# Redesigning a minibinder against a TetR family regulator

The target is a TetR family transcriptional regulator from Hydrogenobacter thermophilus.

Target sequence: MSKKQLGEYTRRSIILTAKRLFVEKGYFNTSMRDIAKEAGVSTGALYHHFKSKEEIASEIYRETVEKIKERLETALRKGKGTKEKITGIIRELLILAEEDRYTMEYALYVKHREILDVPVCSTEPMELLKKFCRKEINKGRIRDIDPELCAVCITAAPVRLMQLKWDGVIKDPLTSYAGSLGECVWRSLSP

Starting minibinder: MEKVVKFVEKELKETKNKKTKKAILDLFEDFKKLAKNLLKNGQKEEYKEIAKLFIAEVKKEVKKD

Here is the predicted structure of the unmutated complex.
Amino acid sequence: MSKKQLGEYTRRSIILTAKRLFVEKGYFNTSMRDIAKEAGVSTGALYHHFKSKEEIASEIYRETVEKIKERLETALRKGKGTKEKITGIIRELLILAEEDRYTMEYALYVKHREILDVPVCSTEPMELLKKFCRKEINKGRIRDIDPELCAVCITAAPVRLMQLKWDGVIKDPLTSYAGSLGECVWRSLSP
Amino acid sequence: MEKVVKFVEKELKETKNKKTKKAILDLFEDFKKLAKNLLKNGQKEEYKEIAKLFIAEVKKEVKKD
């Protein structure tokens, strides 16, 4: 309708609004009308940008995957050795969870298998981690372990810590745990 | 958020067109709601992104006059 409802600000506000609603109310409990109303746009403007709720969820998912992948790539580039790369991965995931909570909640709690055609476990970030683990295992810098299990060891503890933080069980900033958690994970994986 | 508020106040003061003022105010109300939720939940990077887009959108509204 109006040019403001067709522009990039409007498109982005729809995505951010939808992500919040999907996380807070649940994907199936959120309608296109709910999203339009909460974003302050007409349903016509919403449909100009997105054909369906599934399209919105798919774009949120792709953005979520890209943000996680970028954090992992940063840690892998900056770390000088295997321990520093592992600790860096943990730190970057905790930073993302602290600075972009809805993105991490969307990744962990929205039932993507029921919404989208792609398995969550086979996404680019997990493949990047498995490739890193495989390389370090083959070089003897990580102990002899299934590369899939290695990737799980690196990610499971920070993910659970995020959940405990969001549930109110822990109060400290997530990033304050990065060093200690990195040390624990390294001790479990070192040769 | 203080910088965005000051920006909007300046633009409203300098803008005389009644329709343009209403458009800016409507945009600002939508922005404030979204920004409040983002900041409440620690979504600082998403706040920075949407604030930049908001400022650009207001400038477009001003230039239409």
């Amino acid at each position: 309708m109006s040019k403001k409802q067709l522009g990039e600000y409007t498109r982005r506000s729809i995505i951010l609004t939808a992500k919040r609603l999907f996380v807070e109310k649940g994907y199936f409990n959120t309608s296109m009308r709910d999203i339009a109303k909460e974003a302050g746009v007409s349903t016509g403007a919403l449909y100009h940008h997105f054909k369906s709720k599934e399209e919105i969820a798919s774009e949120i998912y792709r953005e979520t995957v890209e943000k996680i992948k970028e954090r992992l790539e940063t840690a892998l580039r900056k770390g000088k050795g295997t321990k520093e790369k592992i600790t860096g991965i943990i730190r970057e995931l905790l930073i993302l969870a602290e600075e972009d909570r809805y993105t991490m909640e969307y990744a962990l709690y929205v039932k993507h298998r029921e919404i989208l055609d792609v398995p969550v476990c086979s996404t680019e970030p997990m493949e990047l981690l498995k490739k890193f683990c495989r390389k370090e295992i083959n070089k003897g810098r990580i102990r002899d372990i299934d590369p899939e299990l290695c990737a799980v060891c690196i990610t499971a503890a920070p993910v659970r810590l995020m959940q405990l933080k969001w549930d109110g069980v822990i109060k400290d900033p997530l990033t304050s745990y990065a060093g200690s958690l990195g040390e624990c994970v390294w001790r479990s994986l070192s040769p | 958020m203080e910088k965005v508020v000051k920006f909007v106040e300046k633009e409203l003061k300098e803008t005389k067109n009644k329709k343009t003022k209403k458009a800016i105010l409507d945009l600002f109300e939508d922005f404030k709601k979204l920004a409040k939720n983002l900041l409440k939940n620690g979504q600082k990077e998403e706040y920075k992104e949407i604030a930049k887009l908001f400022i650009a959108e207001v400038k477009k509204e001003v230039k239409k006059d």

Every structure and outcome here is a computer prediction, with binding judged by a modelled score rather than an experiment.

## Step 1: Lys6Arg + Asn37His

The binder's Lys6, in its first helix, has no lasting contact with the target. Asn37, in its second helix, rests against the target's Arg20.

By the score, the variant is level with the starting design, which stays in place. Arg6 is as uninvolved as the lysine, and His37 leans on the same Arg20, so the swaps probably just preserve existing roles.

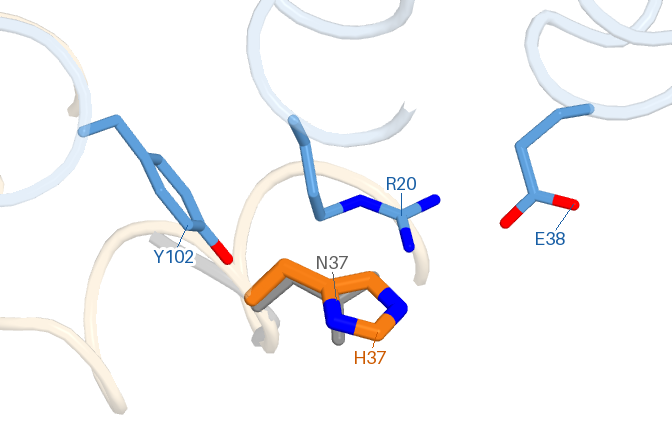
Asn37His near the target's Arg20, Glu38 and Tyr102, with the old side chain in gray, the new one in orange and target residues in blue. Each close-up shows one of several predicted models, with close polar atoms joined by dashes; the text follows the consensus of the predictions, so the two can differ.

## Step 2: Leu38Phe + Leu53Met + Glu57Lys

Leu38, in the binder's second helix, grazes the target's Leu16. In the third helix, Leu53 lies against the target's Glu8, Tyr9 and Arg12, and Glu57 against Tyr9.

The result is a large predicted loss, with no reliable binding arrangement to inspect. Two changes alter the surroundings of the target's Tyr9, which may matter, but the bulkier Phe38 could also be responsible.

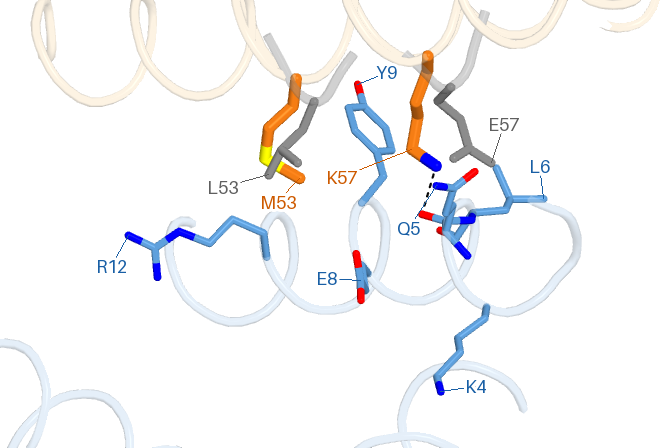
Leu53Met and Glu57Lys with the target's Lys4, Gln5, Leu6, Glu8, Tyr9 and Arg12.

## Step 3: Glu46Asp + Leu53Asp

Glu46, in the binder's third helix, forms salt bridges with the target's Lys19 and Lys67 and touches Leu16 and Asp100. Leu53 again starts out against the target's Glu8, Tyr9 and Arg12.

This pair is far inferior by the score, and the model cannot place the binder with confidence. Aspartate is one carbon shorter than glutamate and may struggle to reach both lysines. At position 53, it replaces a hydrophobic contact with a negative charge near the target's Glu8. Either could be costly.

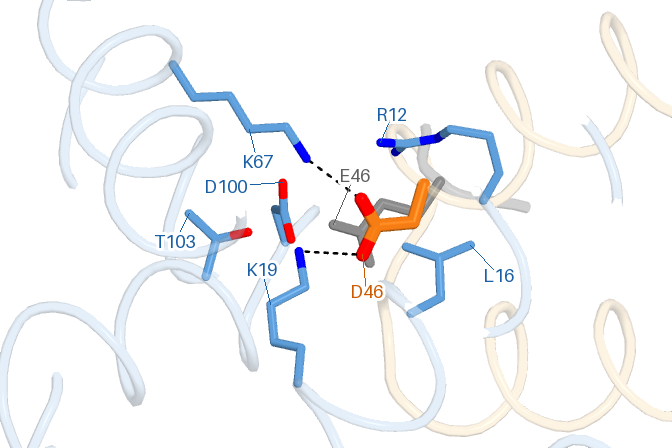
Glu46Asp among the target's Arg12, Leu16, Lys19, Lys67, Asp100 and Thr103.

## Step 4: Lys44Arg + Glu49Arg + Phe54Trp

All three positions lie in the binder's third helix. Lys44 brushes the target's Glu99, Glu49 makes a salt bridge with Arg12, and Phe54 sits against Tyr9.

A large predicted loss follows, and the docking becomes uncertain. Arg49 would face the target's Arg12 with a like charge, while tryptophan may be too big for the space beside Tyr9. The step cannot separate these explanations.

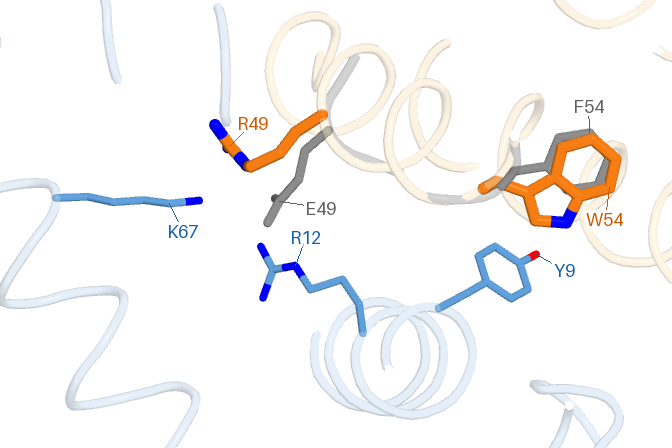
Glu49Arg and Phe54Trp, superimposed on the earlier design's pose, with the target's Tyr9, Arg12 and Lys67.

## Step 5: Ala56Lys

Ala56, further along the binder's third helix, makes no consistent contact with the target.

The prediction is essentially unchanged, so the starting design remains the best so far. Lys56 only skims the target's Glu8. The charges are complementary, but a flexible side chain that forms no steady salt bridge probably adds little.

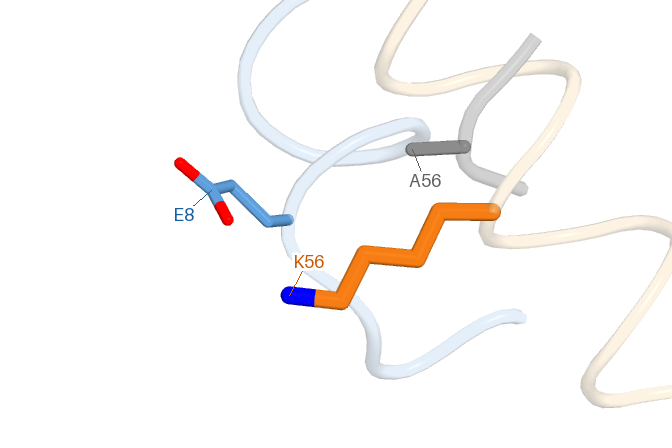
Ala56Lys beside the target's Glu8.

## Step 6: Asn37His + Asn41Lys

The binder's Asn37 touches the target's Arg20. Asn41, at the end of the second helix, lies against the target's Tyr102 and hydrogen-bonds to it.

This variant is superior by the score and becomes the best design so far. His37 stays on Arg20. Lys41 gives up the hydrogen bond but lies along both Arg101 and Tyr102, despite sharing the arginine's charge. The binder's Leu38 also reaches Tyr102, while its Leu27 leaves the target's Lys4.

Broader packing around Tyr102 may explain the predicted gain. His37 made no evident difference in step 1, which points toward Lys41, though the lysine is never tested alone.

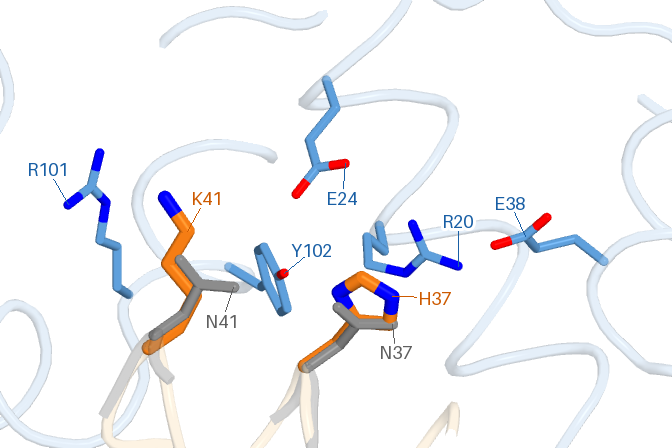
Asn41Lys and Asn37His with the target's Arg20, Glu24, Glu38, Arg101 and Tyr102.

## Step 7: His37Glu + Lys44Arg + Glu49Gln

The binder's His37 rests on the target's Arg20, Lys44 is at the fringe of Glu99, and Glu49 pairs with Arg12.

The combination gives a predicted loss. Glu37 still touches Arg20 but sits near the target's negative Glu24. Gln49 holds Arg12 with a hydrogen bond instead of a salt bridge, and Arg44 stays marginal. Binder Leu38 also loses Tyr102, and Lys41 loses Arg101. Less favorable electrostatics and looser packing could both contribute.

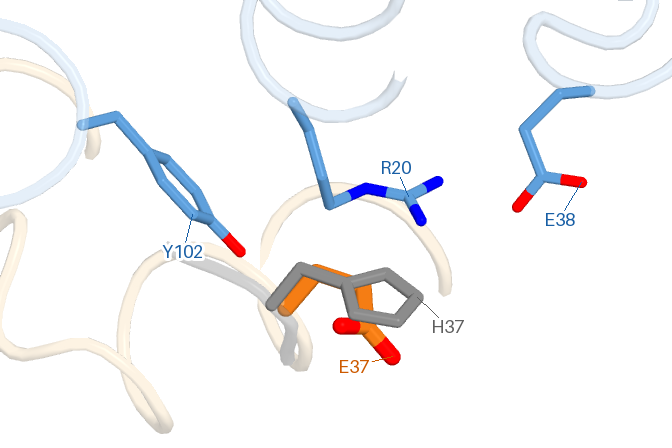
His37Glu with the target's Arg20, Glu38 and Tyr102.

## Step 8: Leu34Ile + Gln43Glu

Leu34, in the binder's second helix, covers the target's Ser13 and Leu16. Gln43, in the loop that follows, hydrogen-bonds to the target's Asp100 and to the backbone of Arg101 and Tyr102.

By the score, this design is far inferior to the best so far. Ile34 keeps Ser13 but loses Leu16, perhaps because it branches closer to the backbone. Glu43 keeps the backbone bonds but replaces the bond to Asp100 with a like-charge encounter. Both are plausible costs, and a new salt bridge from binder Glu46 to target Arg12 does not offset the loss.

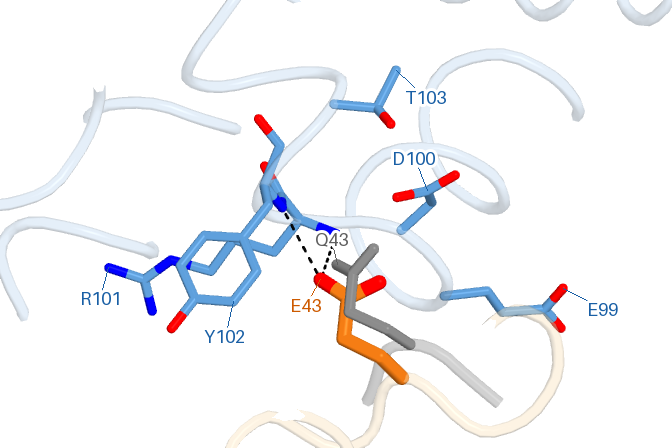
Gln43Glu beside the target's Glu99, Asp100, Arg101, Tyr102 and Thr103.

## Step 9: Asp30Val + Lys33Gln

In the binder's second helix, Asp30 makes only glancing contact with the target's Tyr9, Ala39 and Gly40. Lys33 forms a salt bridge with the target's Glu38.

The outcome is a predicted loss. Val30 settles against Ala39, but Gln33 has no steady partner. The missing salt bridge is a likely cause, although valine may carry a cost too.

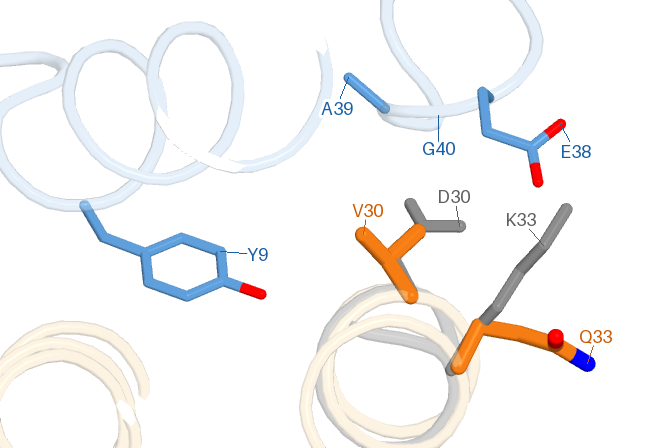
Asp30Val and Lys33Gln with the target's Tyr9, Glu38, Ala39 and Gly40.

## Step 10: Asp30Glu + Lys41Tyr

The binder's Asp30 hovers near the target's Tyr9, Ala39 and Gly40, while Lys41 lies along Arg101 and Tyr102.

Together, the changes bring a large predicted loss. Glu30 is as loosely engaged as the aspartate, and Tyr41 touches the same two residues as the lysine. Binder Leu38 slips off Tyr102, but these modest shifts do not explain so big a drop.

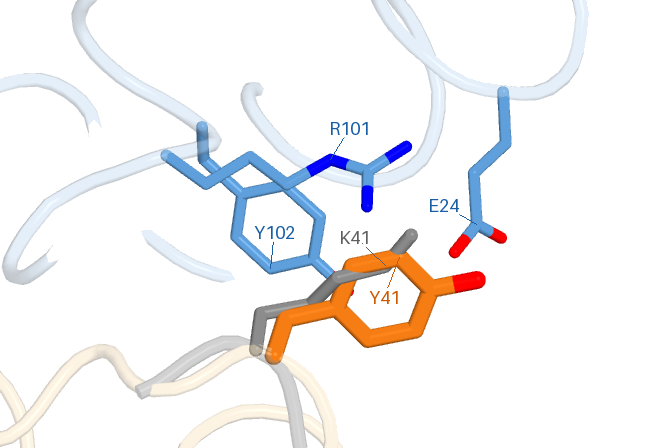
Lys41Tyr with the target's Glu24, Arg101 and Tyr102.

## Step 11: Gly42Ala + Phe54Pro + Lys60Asn

Gly42, in the binder's loop, passes lightly by the target's Glu98, Glu99 and Asp100. In the third helix, Phe54 touches the target's Tyr9, and Lys60 has no regular contact.

The variant is far inferior by the score and yields no trustworthy complex. Proline is a natural suspect, since it removes an aromatic contact and lacks the backbone hydrogen a helix needs. Alanine could also strain a turn that relies on glycine's flexibility.

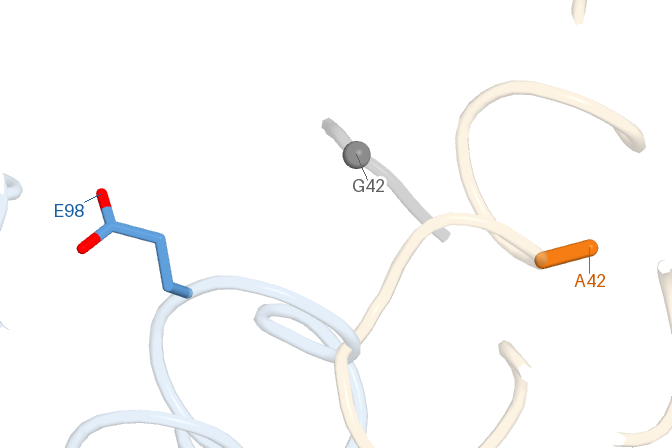
Gly42Ala, overlaid on the earlier design's pose, near the target's Glu98.

## Step 12: Phe31Met + Ile50Met

Phe31, in the binder's second helix, touches the target's Tyr9. Ile50, in the third, contacts Tyr9, Arg12, Ser13 and Leu16.

Here the predicted loss is large, and the binder finds no convincing position. Methionine is hydrophobic too, but more flexible than either original residue. This patch seems to need shape as well as greasiness, at one or both positions.

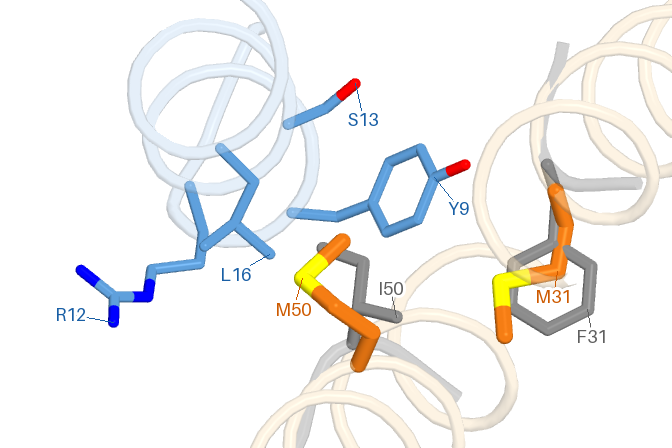
Ile50Met and Phe31Met with the target's Tyr9, Arg12, Ser13 and Leu16.

## Step 13: Asp30Thr + Gln43Tyr + Ile50Trp

The binder's Asp30 is loosely placed near the target's Tyr9, Ala39 and Gly40. Gln43 bonds to the target's Asp100 and the backbone just after it, and Ile50 sits against Tyr9, Arg12, Ser13 and Leu16.

The trio is far inferior by the score, with no dependable model of the complex. Large rings at positions 43 and 50 may crowd closely fitted sites, and tyrosine cannot reproduce the amide's hydrogen bonds. The threonine's effect cannot be picked out.

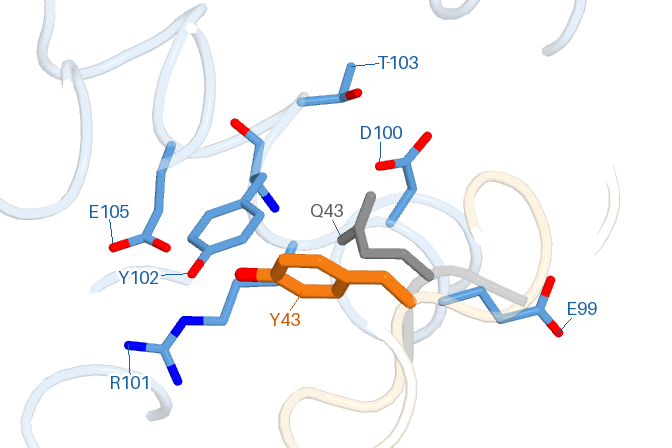
Gln43Tyr with the target's Glu99, Asp100, Arg101, Tyr102, Thr103 and Glu105.

## Step 14: Asp30Asn

The binder's Asp30, still only skirting the target's Tyr9, Ala39 and Gly40, becomes its neutral amide counterpart.

This single change gives a predicted gain and joins His37 and Lys41 in the best design so far. Asn30 hydrogen-bonds to Tyr9 and to the backbone of Ala39. The likely reason is that asparagine keeps aspartate's size while adding an amide donor, which the valine, glutamate and threonine tried here all lack. The gain comes even though binder Leu38 loses its packing on Tyr102, and Gln43 its packing on Arg101.

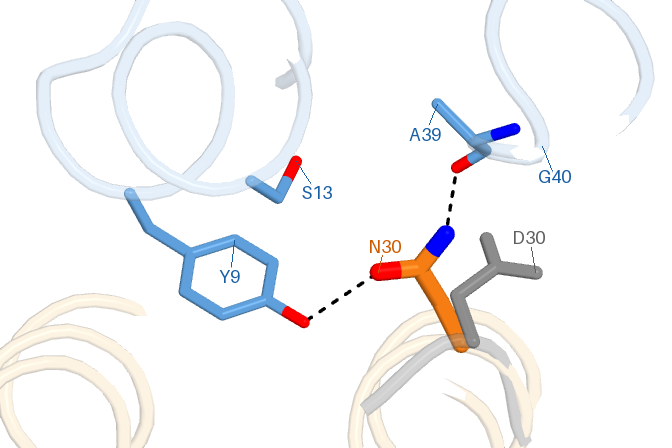
Asp30Asn with the target's Tyr9, Ser13, Ala39 and Gly40.

## Step 15: Glu45Leu

Glu45, near the start of the binder's third helix, has no persistent target contact in the best design so far.

The score hardly moves, and the change is not kept. Leu45 just grazes the target's Arg71, probably burying too little surface to matter.

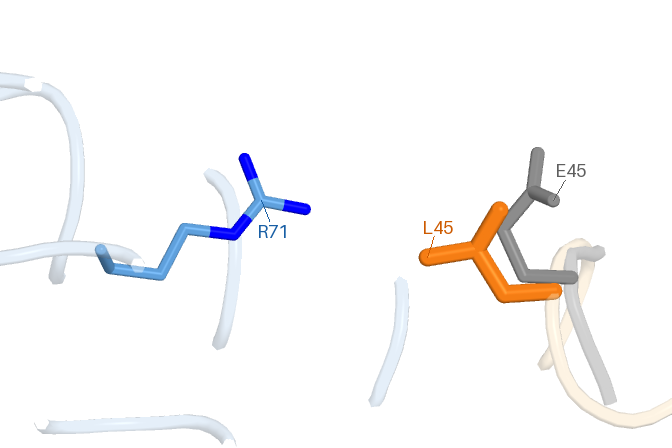
Glu45Leu near the target's Arg71.

## Step 16: Gln43Asn + Glu45Leu + Val62Ala

The binder's Gln43 hydrogen-bonds to the target's Asp100 and to the backbone of Arg101 and Tyr102. Neither Glu45 nor Val62, late in the third helix, holds a steady contact.

The variant is superior by the score, and all three changes are kept. Asn43 drops the bond to Asp100 but retains the backbone bonds and packs against Arg101 and Tyr102. Leu45 now rests on the target's Glu99, and the backbones of binder residues 44 and 45 both hydrogen-bond to Glu99's backbone. Binder Leu38 regains Tyr102, Ile50 loses Ser13, and Ala62 remains uninvolved.

The shorter amide may let the two backbones draw closer, with leucine easing the approach to an acidic patch. Glu45Leu did little alone, so the predicted gain appears to need at least one of its companions.

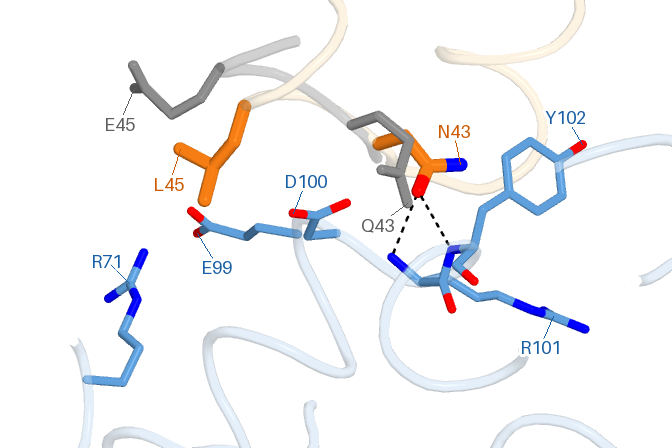
Gln43Asn and Glu45Leu with the target's Arg71, Glu99, Asp100, Arg101 and Tyr102.

## The resulting design

The best design overall carries Asp30Asn + Asn37His + Asn41Lys + Gln43Asn + Glu45Leu + Val62Ala. It shows a large predicted gain over the start, and its interface is modelled with confidence.

Final sequence: MEKVVKFVEKELKETKNKKTKKAILDLFENFKKLAKHLLKKGNKLEYKEIAKLFIAEVKKEAKKD

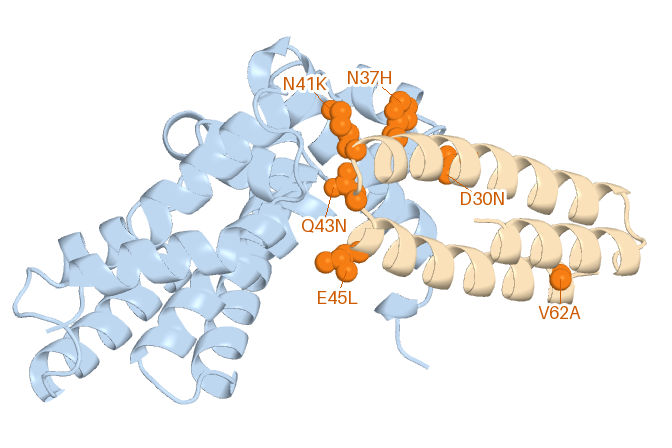
The final complex, with the target in pale blue, the binder in pale orange and side chains that differ from the start as orange spheres.

## What this target wants from a binder

The predictions favor a fitted hydrophobic surface over the target's Tyr9, Arg12, Ser13 and Leu16, supplied by the binder's Leu27, Phe31, Leu34, Ile50, Leu53 and Phe54. Every variant that altered one of the last five had a large predicted loss, though always alongside other changes. At the edge of this patch, position 30 favors a small neutral amide that can bond to Tyr9 and the Ala39 backbone.

Around it, the predictions favor matched charges: binder Lys33 with target Glu38, Glu46 with Lys19 and Lys67, and Glu49 with Arg12. In the final model, binder Lys41 also pairs with target Glu24, while His37 rests on Arg20.

Along the target's stretch from Glu99 to Tyr102, they favor a close approach, with binder Leu38 and Lys41 against Tyr102, a short amide at position 43, and backbone hydrogen bonds from positions 44 and 45.

The predictions argue against giving up salt bridges, adding acids near the target's Glu8, Glu24 or Asp100, forcing bigger rings into close contacts, and putting proline in an interface helix. Lone changes that merely graze the target are expected to add little.